A helical minibinder against the DsbD N-terminal domain

The binder covers a patch of proline-rich loops and neighbouring strands on the target, a Solibacteraceae protein containing a thiol:disulfide interchange protein DsbD N-terminal domain. All structures and outcomes here are computed, so each change in binding is a prediction rather than a measurement.

Target sequence: MKKIAFAAILTAALMAAPSDPVAWKLQTASAAPVKPGARFNVKLLATVQNGWHLYSMKPMAEGPIATRIWIGDGQPFSLAGGVQAPDPQVVQDPTLGMEVELYEGEAQFTLPVKIAAGTAAGAHALVVSASYQSCNDKICLPPKTVKVEIPVTVAR

Starting binder sequence: NEGGGGEEEKEREEKRKRVMKILEEYAEVYKRVLKKLEEKGDELNEEEKELKKIIEELLEMQDQLAKMAVGKLAYLEIKNKDFVEELKKMLQ

The binder has 92 residues in three helices. At the start, its second helix lies against the target's Ser19, Leu141, Pro142 and Lys144. Its third reaches the target's Gly63 to Ile65, Asp93 to Leu96, and Ile139 and Cys140. Several hydrophobic binder residues also meet the target's N-terminal stretch. Mutations are always in the binder, and the residues they touch belong to the target. Each trial is compared with the current lead, initially the starting design.

Trial 1 changes Tyr75 to Met and Phe83 to Asn, both in the third helix. The tyrosine hydrogen bonds to the target's Asp93 and sits against Gly63, Pro64, Thr95, Leu96 and Cys140, while the phenylalanine touches Leu14 and Ile139. Computed binding goes down sharply, and the variant cannot be placed reliably. Losing two aromatic rings probably removes much of the helix's grip, though their shares cannot be separated.

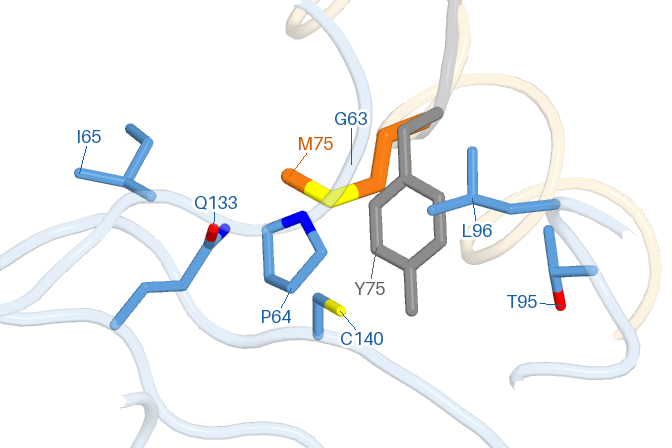
Tyr75 to Met, overlaid on the earlier pose near target Pro64, Leu96 and Cys140, with the old side chain gray, the new one orange and target residues blue. Throughout, dashed lines are the polar contacts of just the one model drawn; the description keeps to bonds found in a majority of the models.

Trial 2 makes Glu50 to Gln and Glu57 to Lys in the second helix. Glu50 only grazes the target's Ala17 to Ser19, whereas Glu57 touches Ser19 and Pro142 and forms a salt bridge with Lys144. Computed binding stays about level, and the lead is unchanged. Gln50 remains peripheral and Lys57 puts a positive charge near Lys144, which suggests the salt bridge contributes little.

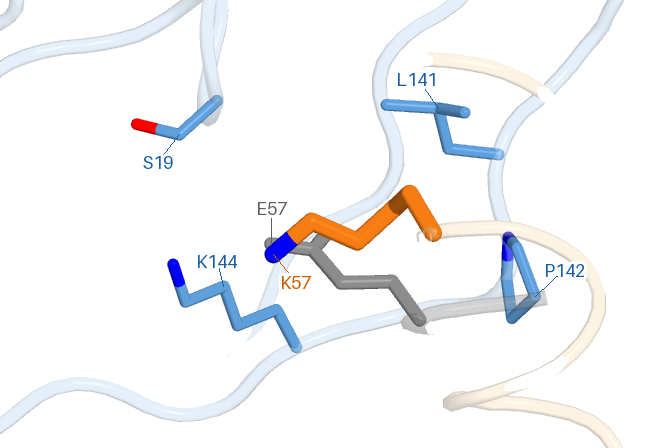
Glu57 to Lys beside target Ser19, Pro142 and Lys144.

Trial 3 pairs Met61 to Ile in the second helix with Glu86 to Trp in the third. Met61 rests on the target's Pro142, and Glu86 hardly reaches Ile9. Computed binding goes down and both mutations are dropped. No dependable pose emerges, so contacts cannot show whether the branched isoleucine or the bulky tryptophan is responsible.

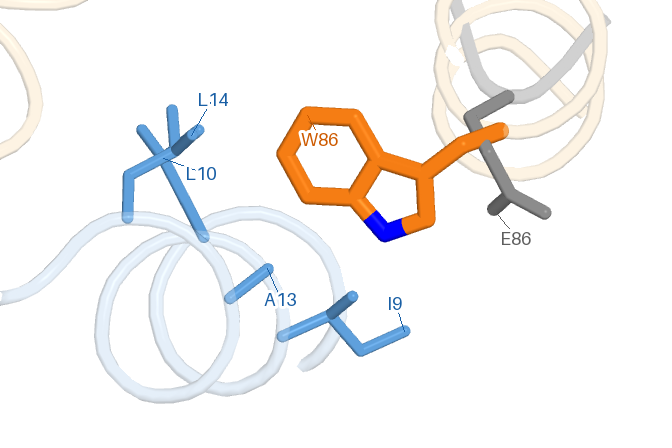
Glu86 to Trp near target Ile9, Leu10 and Leu14.

Trial 4 combines Lys53 to Arg in the second helix with Lys72 to Ser in the third. Lys53 touches the target's Ser19. Lys72 lies against Pro64 and Ile65 and hydrogen bonds to the backbone of Met60, Gly63 and Pro64. Computed binding goes up, and this becomes the current lead. Arg53 touches Ala17, Ser72 keeps only Ile65, and some contacts with the target's N-terminal stretch disappear. With hydrogen bonds lost, the contacts do not explain the gain.

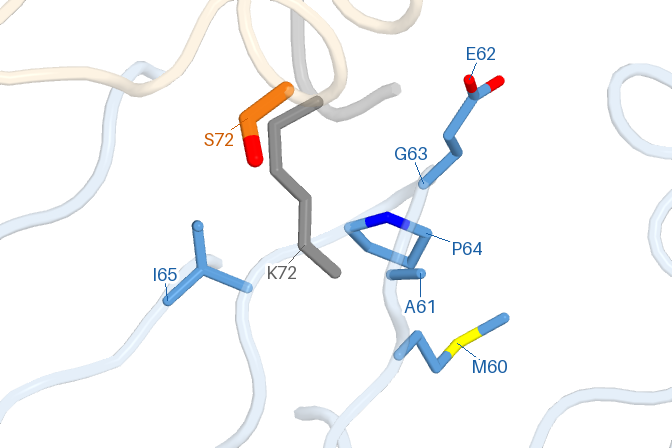
Lys72 to Ser beside the target stretch from Met60 to Ile65.

Trial 5 changes Gln64 to Phe at the end of the second helix and Met68 to Phe in the following loop. The methionine rests on the target's Pro143, which the glutamine just brushes. The result is a large drop in computed binding, with no trustworthy pose. Aromatic rings often stack well on proline, but two may be too bulky here.

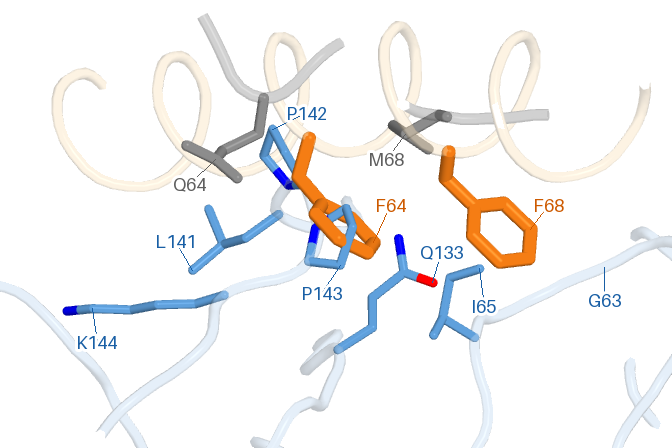
Gln64 to Phe and Met68 to Phe, overlaid on the earlier pose around target Ile65 and Pro143.

Trial 6 introduces Lys15 to Arg in the first helix and Leu58 to Ile in the second. Lys15 has no lasting target contact, and Leu58 touches Leu141. Computed binding goes up, and both are carried forward. Arg15 forms a salt bridge with the target's Glu62, Ile58 fits against Ile139, Leu141 and Pro142, and the binder's Tyr75 gains a hydrogen bond to target Tyr55. Both the charge pair and the broader hydrophobic contact may help.

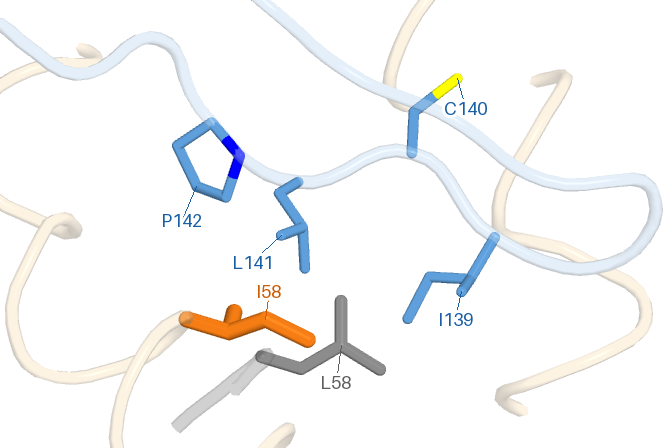
Leu58 to Ile against target Ile139, Leu141 and Pro142.

Trial 7 makes one mutation, Ser72 to Arg, where the serine touches the target's Ile65. Computed binding goes down steeply, and the binder has no reliable placement. A long, charged side chain may be hard to fit so close to the target's backbone.

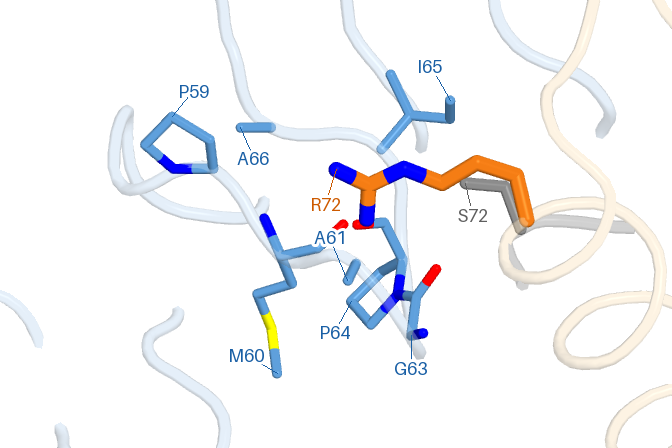
Ser72 to Arg, overlaid on the earlier pose near target Met60, Gly63, Pro64 and Ile65.

Trial 8 changes Ile58 to Met and, early in the third helix, Gly71 to Asn. Ile58 contacts the target's Ile139, Leu141 and Pro142, while Gly71 skims Ala61 to Gly63. Here computed binding goes down a long way. The binder shifts, Met58 keeps only Ile139, and Asn71 hydrogen bonds to Glu62, which loses its salt bridge with the binder's Arg15. The new bond apparently cannot make up for these losses.

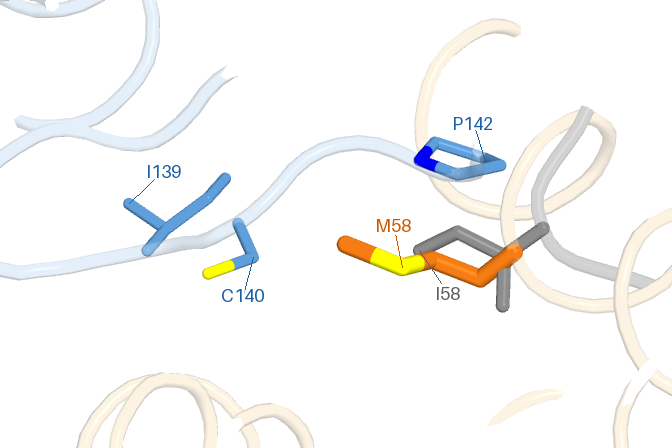
Ile58 to Met near target Ile139, Cys140 and Pro142, with the old binder overlaid on the new pose.

Trial 9 makes Asp42 to Glu, in the loop after the first helix, and Arg53 to Lys. Asp42 makes no regular target contact, and Arg53 only lightly touches Leu14 and Ser19. Although both swaps preserve charge, computed binding goes down heavily and no credible pose remains. The result fits a preference for arginine at 53, but the contacts do not explain it and Glu42 may contribute.

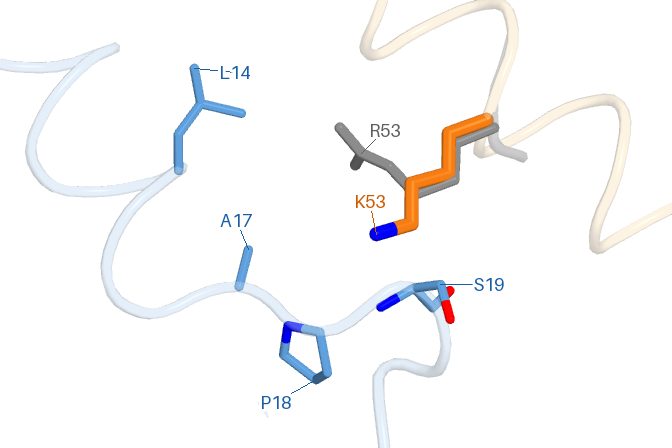
Arg53 to Lys, overlaid on the earlier pose near target Leu14, Pro18 and Ser19.

Trial 10 pairs Glu57 to Gln with Tyr75 to Asn. Glu57 bridges to the target's Lys144 but also sits near the like-charged Asp20. Tyr75 hydrogen bonds to Tyr55 and Asp93 and contacts Gly63, Pro64, Leu96 and Cys140. Computed binding goes down by a wide margin. Gln57 lies against Pro18 and Leu141, while Asn75 retains only Leu96. The missing tyrosine is the likelier cause, since asparagine has neither its reach nor its flat ring.

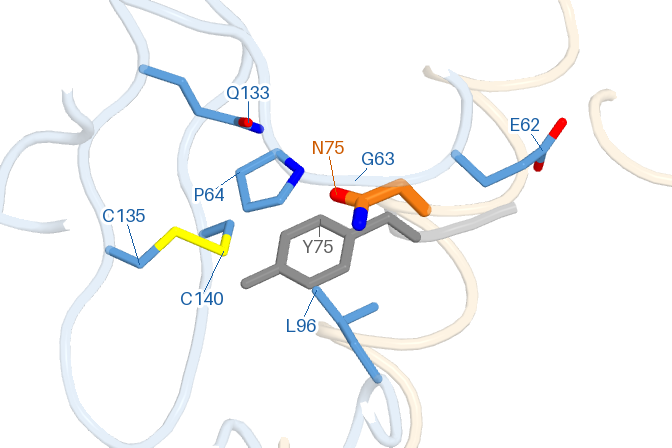
Tyr75 to Asn among target Gly63, Pro64, Leu96 and Cys140.

Trial 11 changes Ile78 to Arg in the third helix, where the isoleucine makes only a glancing contact with the target's Thr95. Computed binding is essentially unchanged, so the lead stays. Arg78 lies against Leu96, and this edge position seems tolerant of size and charge.

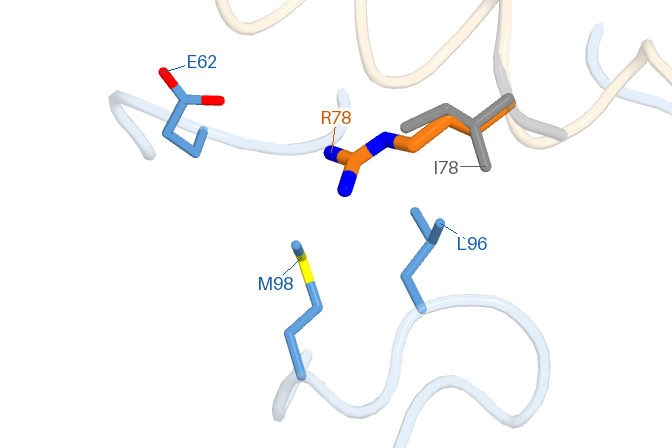
Ile78 to Arg near target Glu62, Leu96 and Met98, with the old binder overlaid on the new pose.

Trial 12 makes Glu57 to Leu, replacing the acid that sits between the target's Asp20 and Lys144. Computed binding goes up, giving a new current lead. Leu57 settles against Pro18 and Leu141, while the binder's Met61 gains Leu141 and its Gln64 closes on Pro143. Hydrophobic contact, free of repulsion from Asp20, appears to be worth more than the salt bridge.

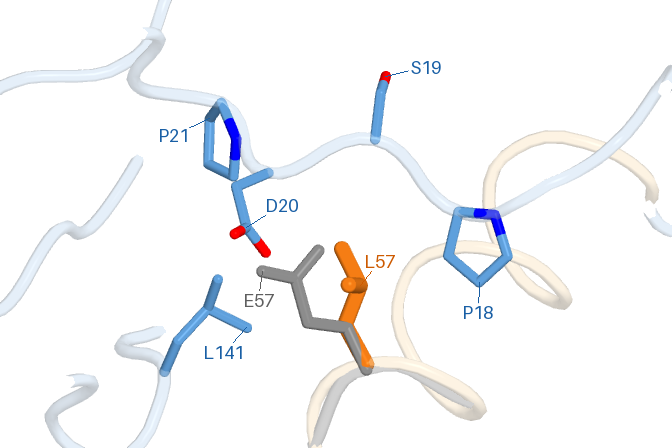
Glu57 to Leu near target Pro18, Asp20 and Leu141, with the old binder overlaid on the new pose.

Trial 13 combines Tyr30 to Ala in the first helix with Ser72 to Lys. Tyr30 has no persistent target contact, and Ser72 touches Ile65. Computed binding goes down, even though Lys72 recovers its backbone hydrogen bonds to Met60, Gly63 and Pro64. This agrees with a preference for a small residue at 72, although removing Tyr30 could also loosen the binder's fold.

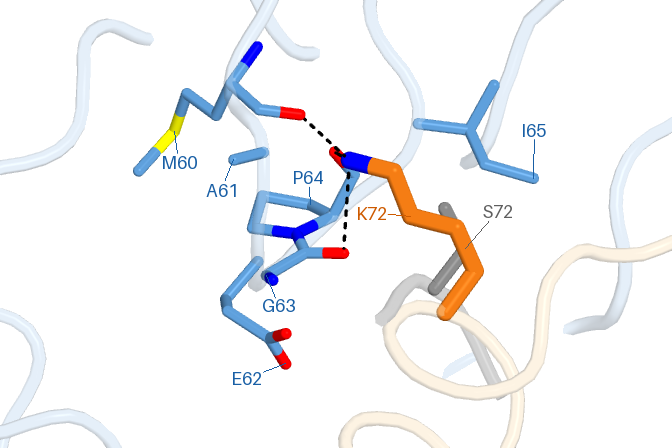
Ser72 to Lys beside target Met60, Gly63, Pro64 and Ile65.

Trial 14 makes Gln64 to Phe and Ile78 to Leu. In the current lead these touch the target's Pro143 and Leu96, respectively. Computed binding goes down greatly, leaving the pose unresolved. Phe64 is the stronger suspect, because it also appears in trial 5 and position 78 accepts even arginine.

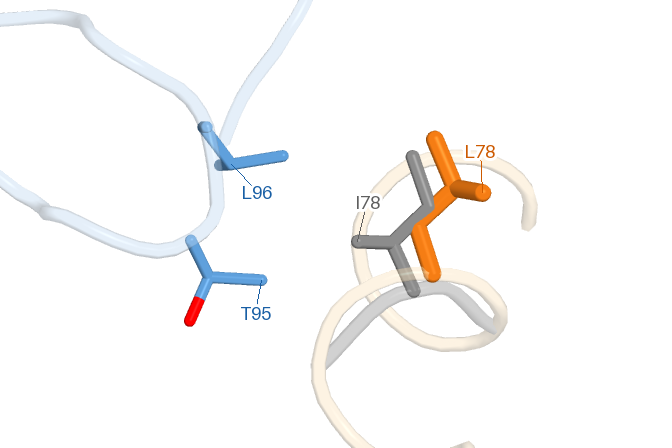
Ile78 to Leu, overlaid on the earlier pose near target Thr95 and Leu96.

Trial 15 changes the neighbours Ile78 to Asn and Lys79 to Ser. Ile78 touches the target's Leu96, and Lys79 lies against Thr95 and Cys140 while forming a salt bridge with Asp93. Computed binding goes up, and the pair joins the lead. Asn78 just grazes Thr95 and Ser79 keeps Cys140, while the binder's Tyr75 now presses against Asp93 and Thr95. The smaller neighbours may let the tyrosine seat more closely.

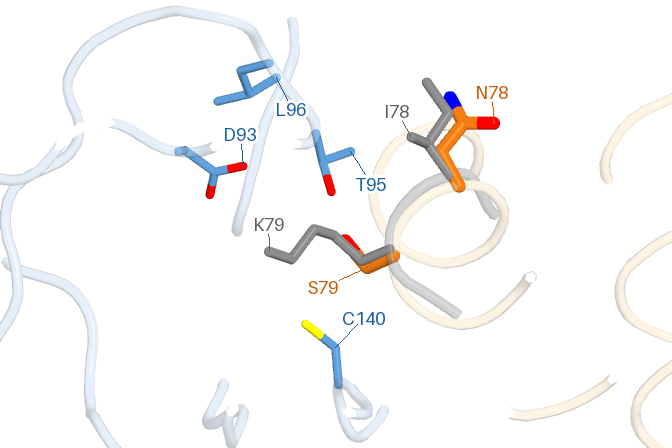
Ile78 to Asn and Lys79 to Ser near target Asp93, Thr95, Leu96 and Cys140.

Trial 16 makes Arg15 to Ile, at the residue that pairs with the target's Glu62. Computed binding goes down. Ile15 finds no stable partner, and the binder's Leu76 loses contact with Pro142. Since this mutation is made alone, it supports a useful role for the salt bridge.

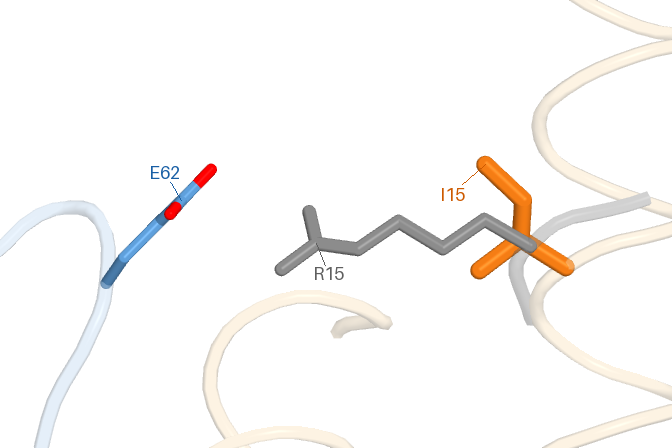
Arg15 to Ile opposite target Glu62.

Trial 17 pairs Met61 to Arg with Ala69 to Pro, in the loop before the third helix. Met61 contacts the target's Leu141, Pro142 and Lys144, while Ala69 has no consistent partner. Computed binding goes up, and both are kept. Arg61 forms a salt bridge with Asp20 and a hydrogen bond to the Pro142 backbone, and still lies against Pro142 and Lys144. These bonds may outweigh the like charge of Lys144. Pro69 only brushes Ile65 but could stiffen the loop.

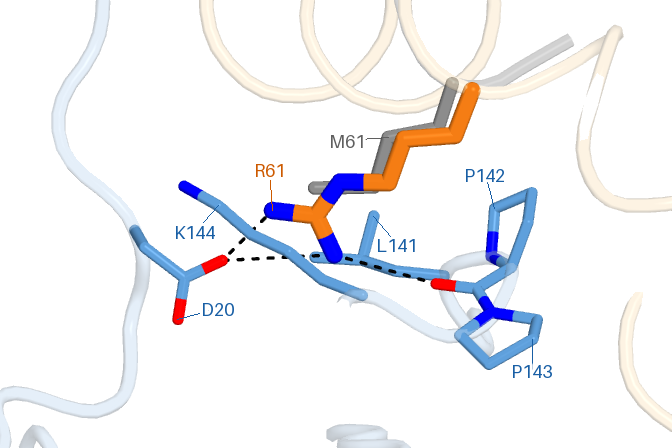
Met61 to Arg among target Asp20, Pro142 and Lys144.

Trial 18 makes Glu56 to Leu in the second helix and Asn78 to Val. The old residues scarcely reach the target's Pro18 and Thr95, respectively. Computed binding holds steady, and neither is kept. Leu56 and Val78 sit more firmly on those same residues, so extra hydrophobic contact at these edges seems to add little.

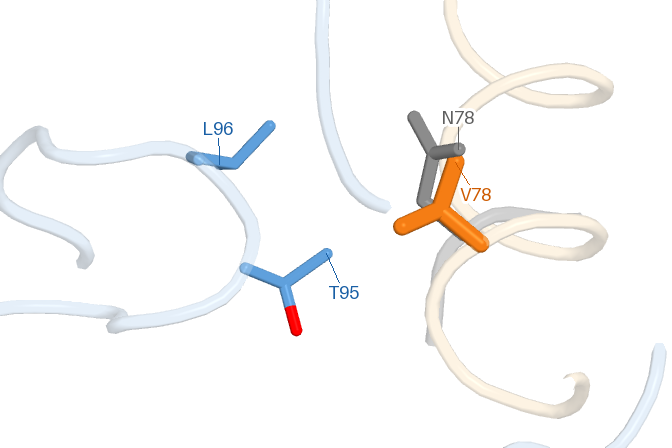
Asn78 to Val beside target Thr95 and Leu96.

The best design overall comes from trial 17. Its computed binding is far above that of the start, and its interface is predicted with confidence. It carries Arg15, Arg53, Leu57, Ile58, Arg61, Pro69, Ser72, Asn78 and Ser79.

Final binder sequence: NEGGGGEEEKEREERRKRVMKILEEYAEVYKRVLKKLEEKGDELNEEEKELKRIIELILERQDQLAKMPVGSLAYLENSNKDFVEELKKMLQ

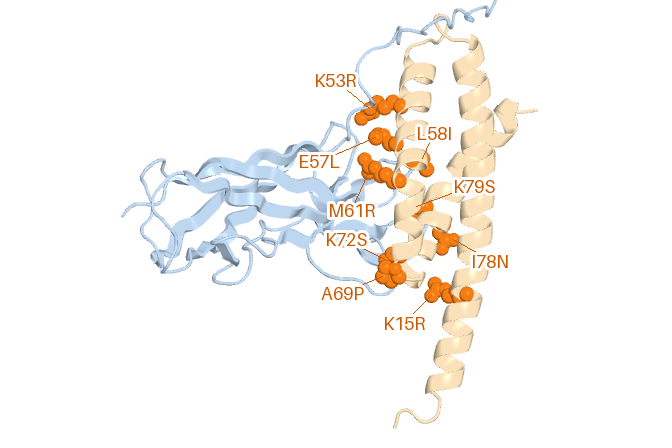
The final complex, with the target pale blue, the binder pale orange and side chains that differ from the start as orange spheres.

The predictions favor hydrophobic cover for the target's Pro18 and its Ile139 to Pro143 stretch, supplied mainly by the binder's Ile54, Leu57, Ile58, Leu65, Met68, Leu76 and Phe83. On the third helix they favor Tyr75, whose ring lies among the target's Pro64, Leu96 and Cys140 and which hydrogen bonds to Tyr55 and Asp93. Small serines at binder positions 72 and 79 accompany it, and Asn80 bonds to the target's Cys140 backbone.

Around this core, the predictions favor arginines: binder position 15 facing the target's Glu62, 61 facing Asp20, and 53 hydrogen bonding to Gln49 and the Ser19 backbone. Single mutations directly support Arg15, Leu57 and serine over arginine at 72, while the other preferences rest on paired mutations or modelled contacts. Binder position 78 appears permissive. The predictions argue against a long basic residue at 72 and glutamate at 57 and, less certainly, against replacing Tyr75, placing phenylalanine at 64, or combining Met58 with Asn71.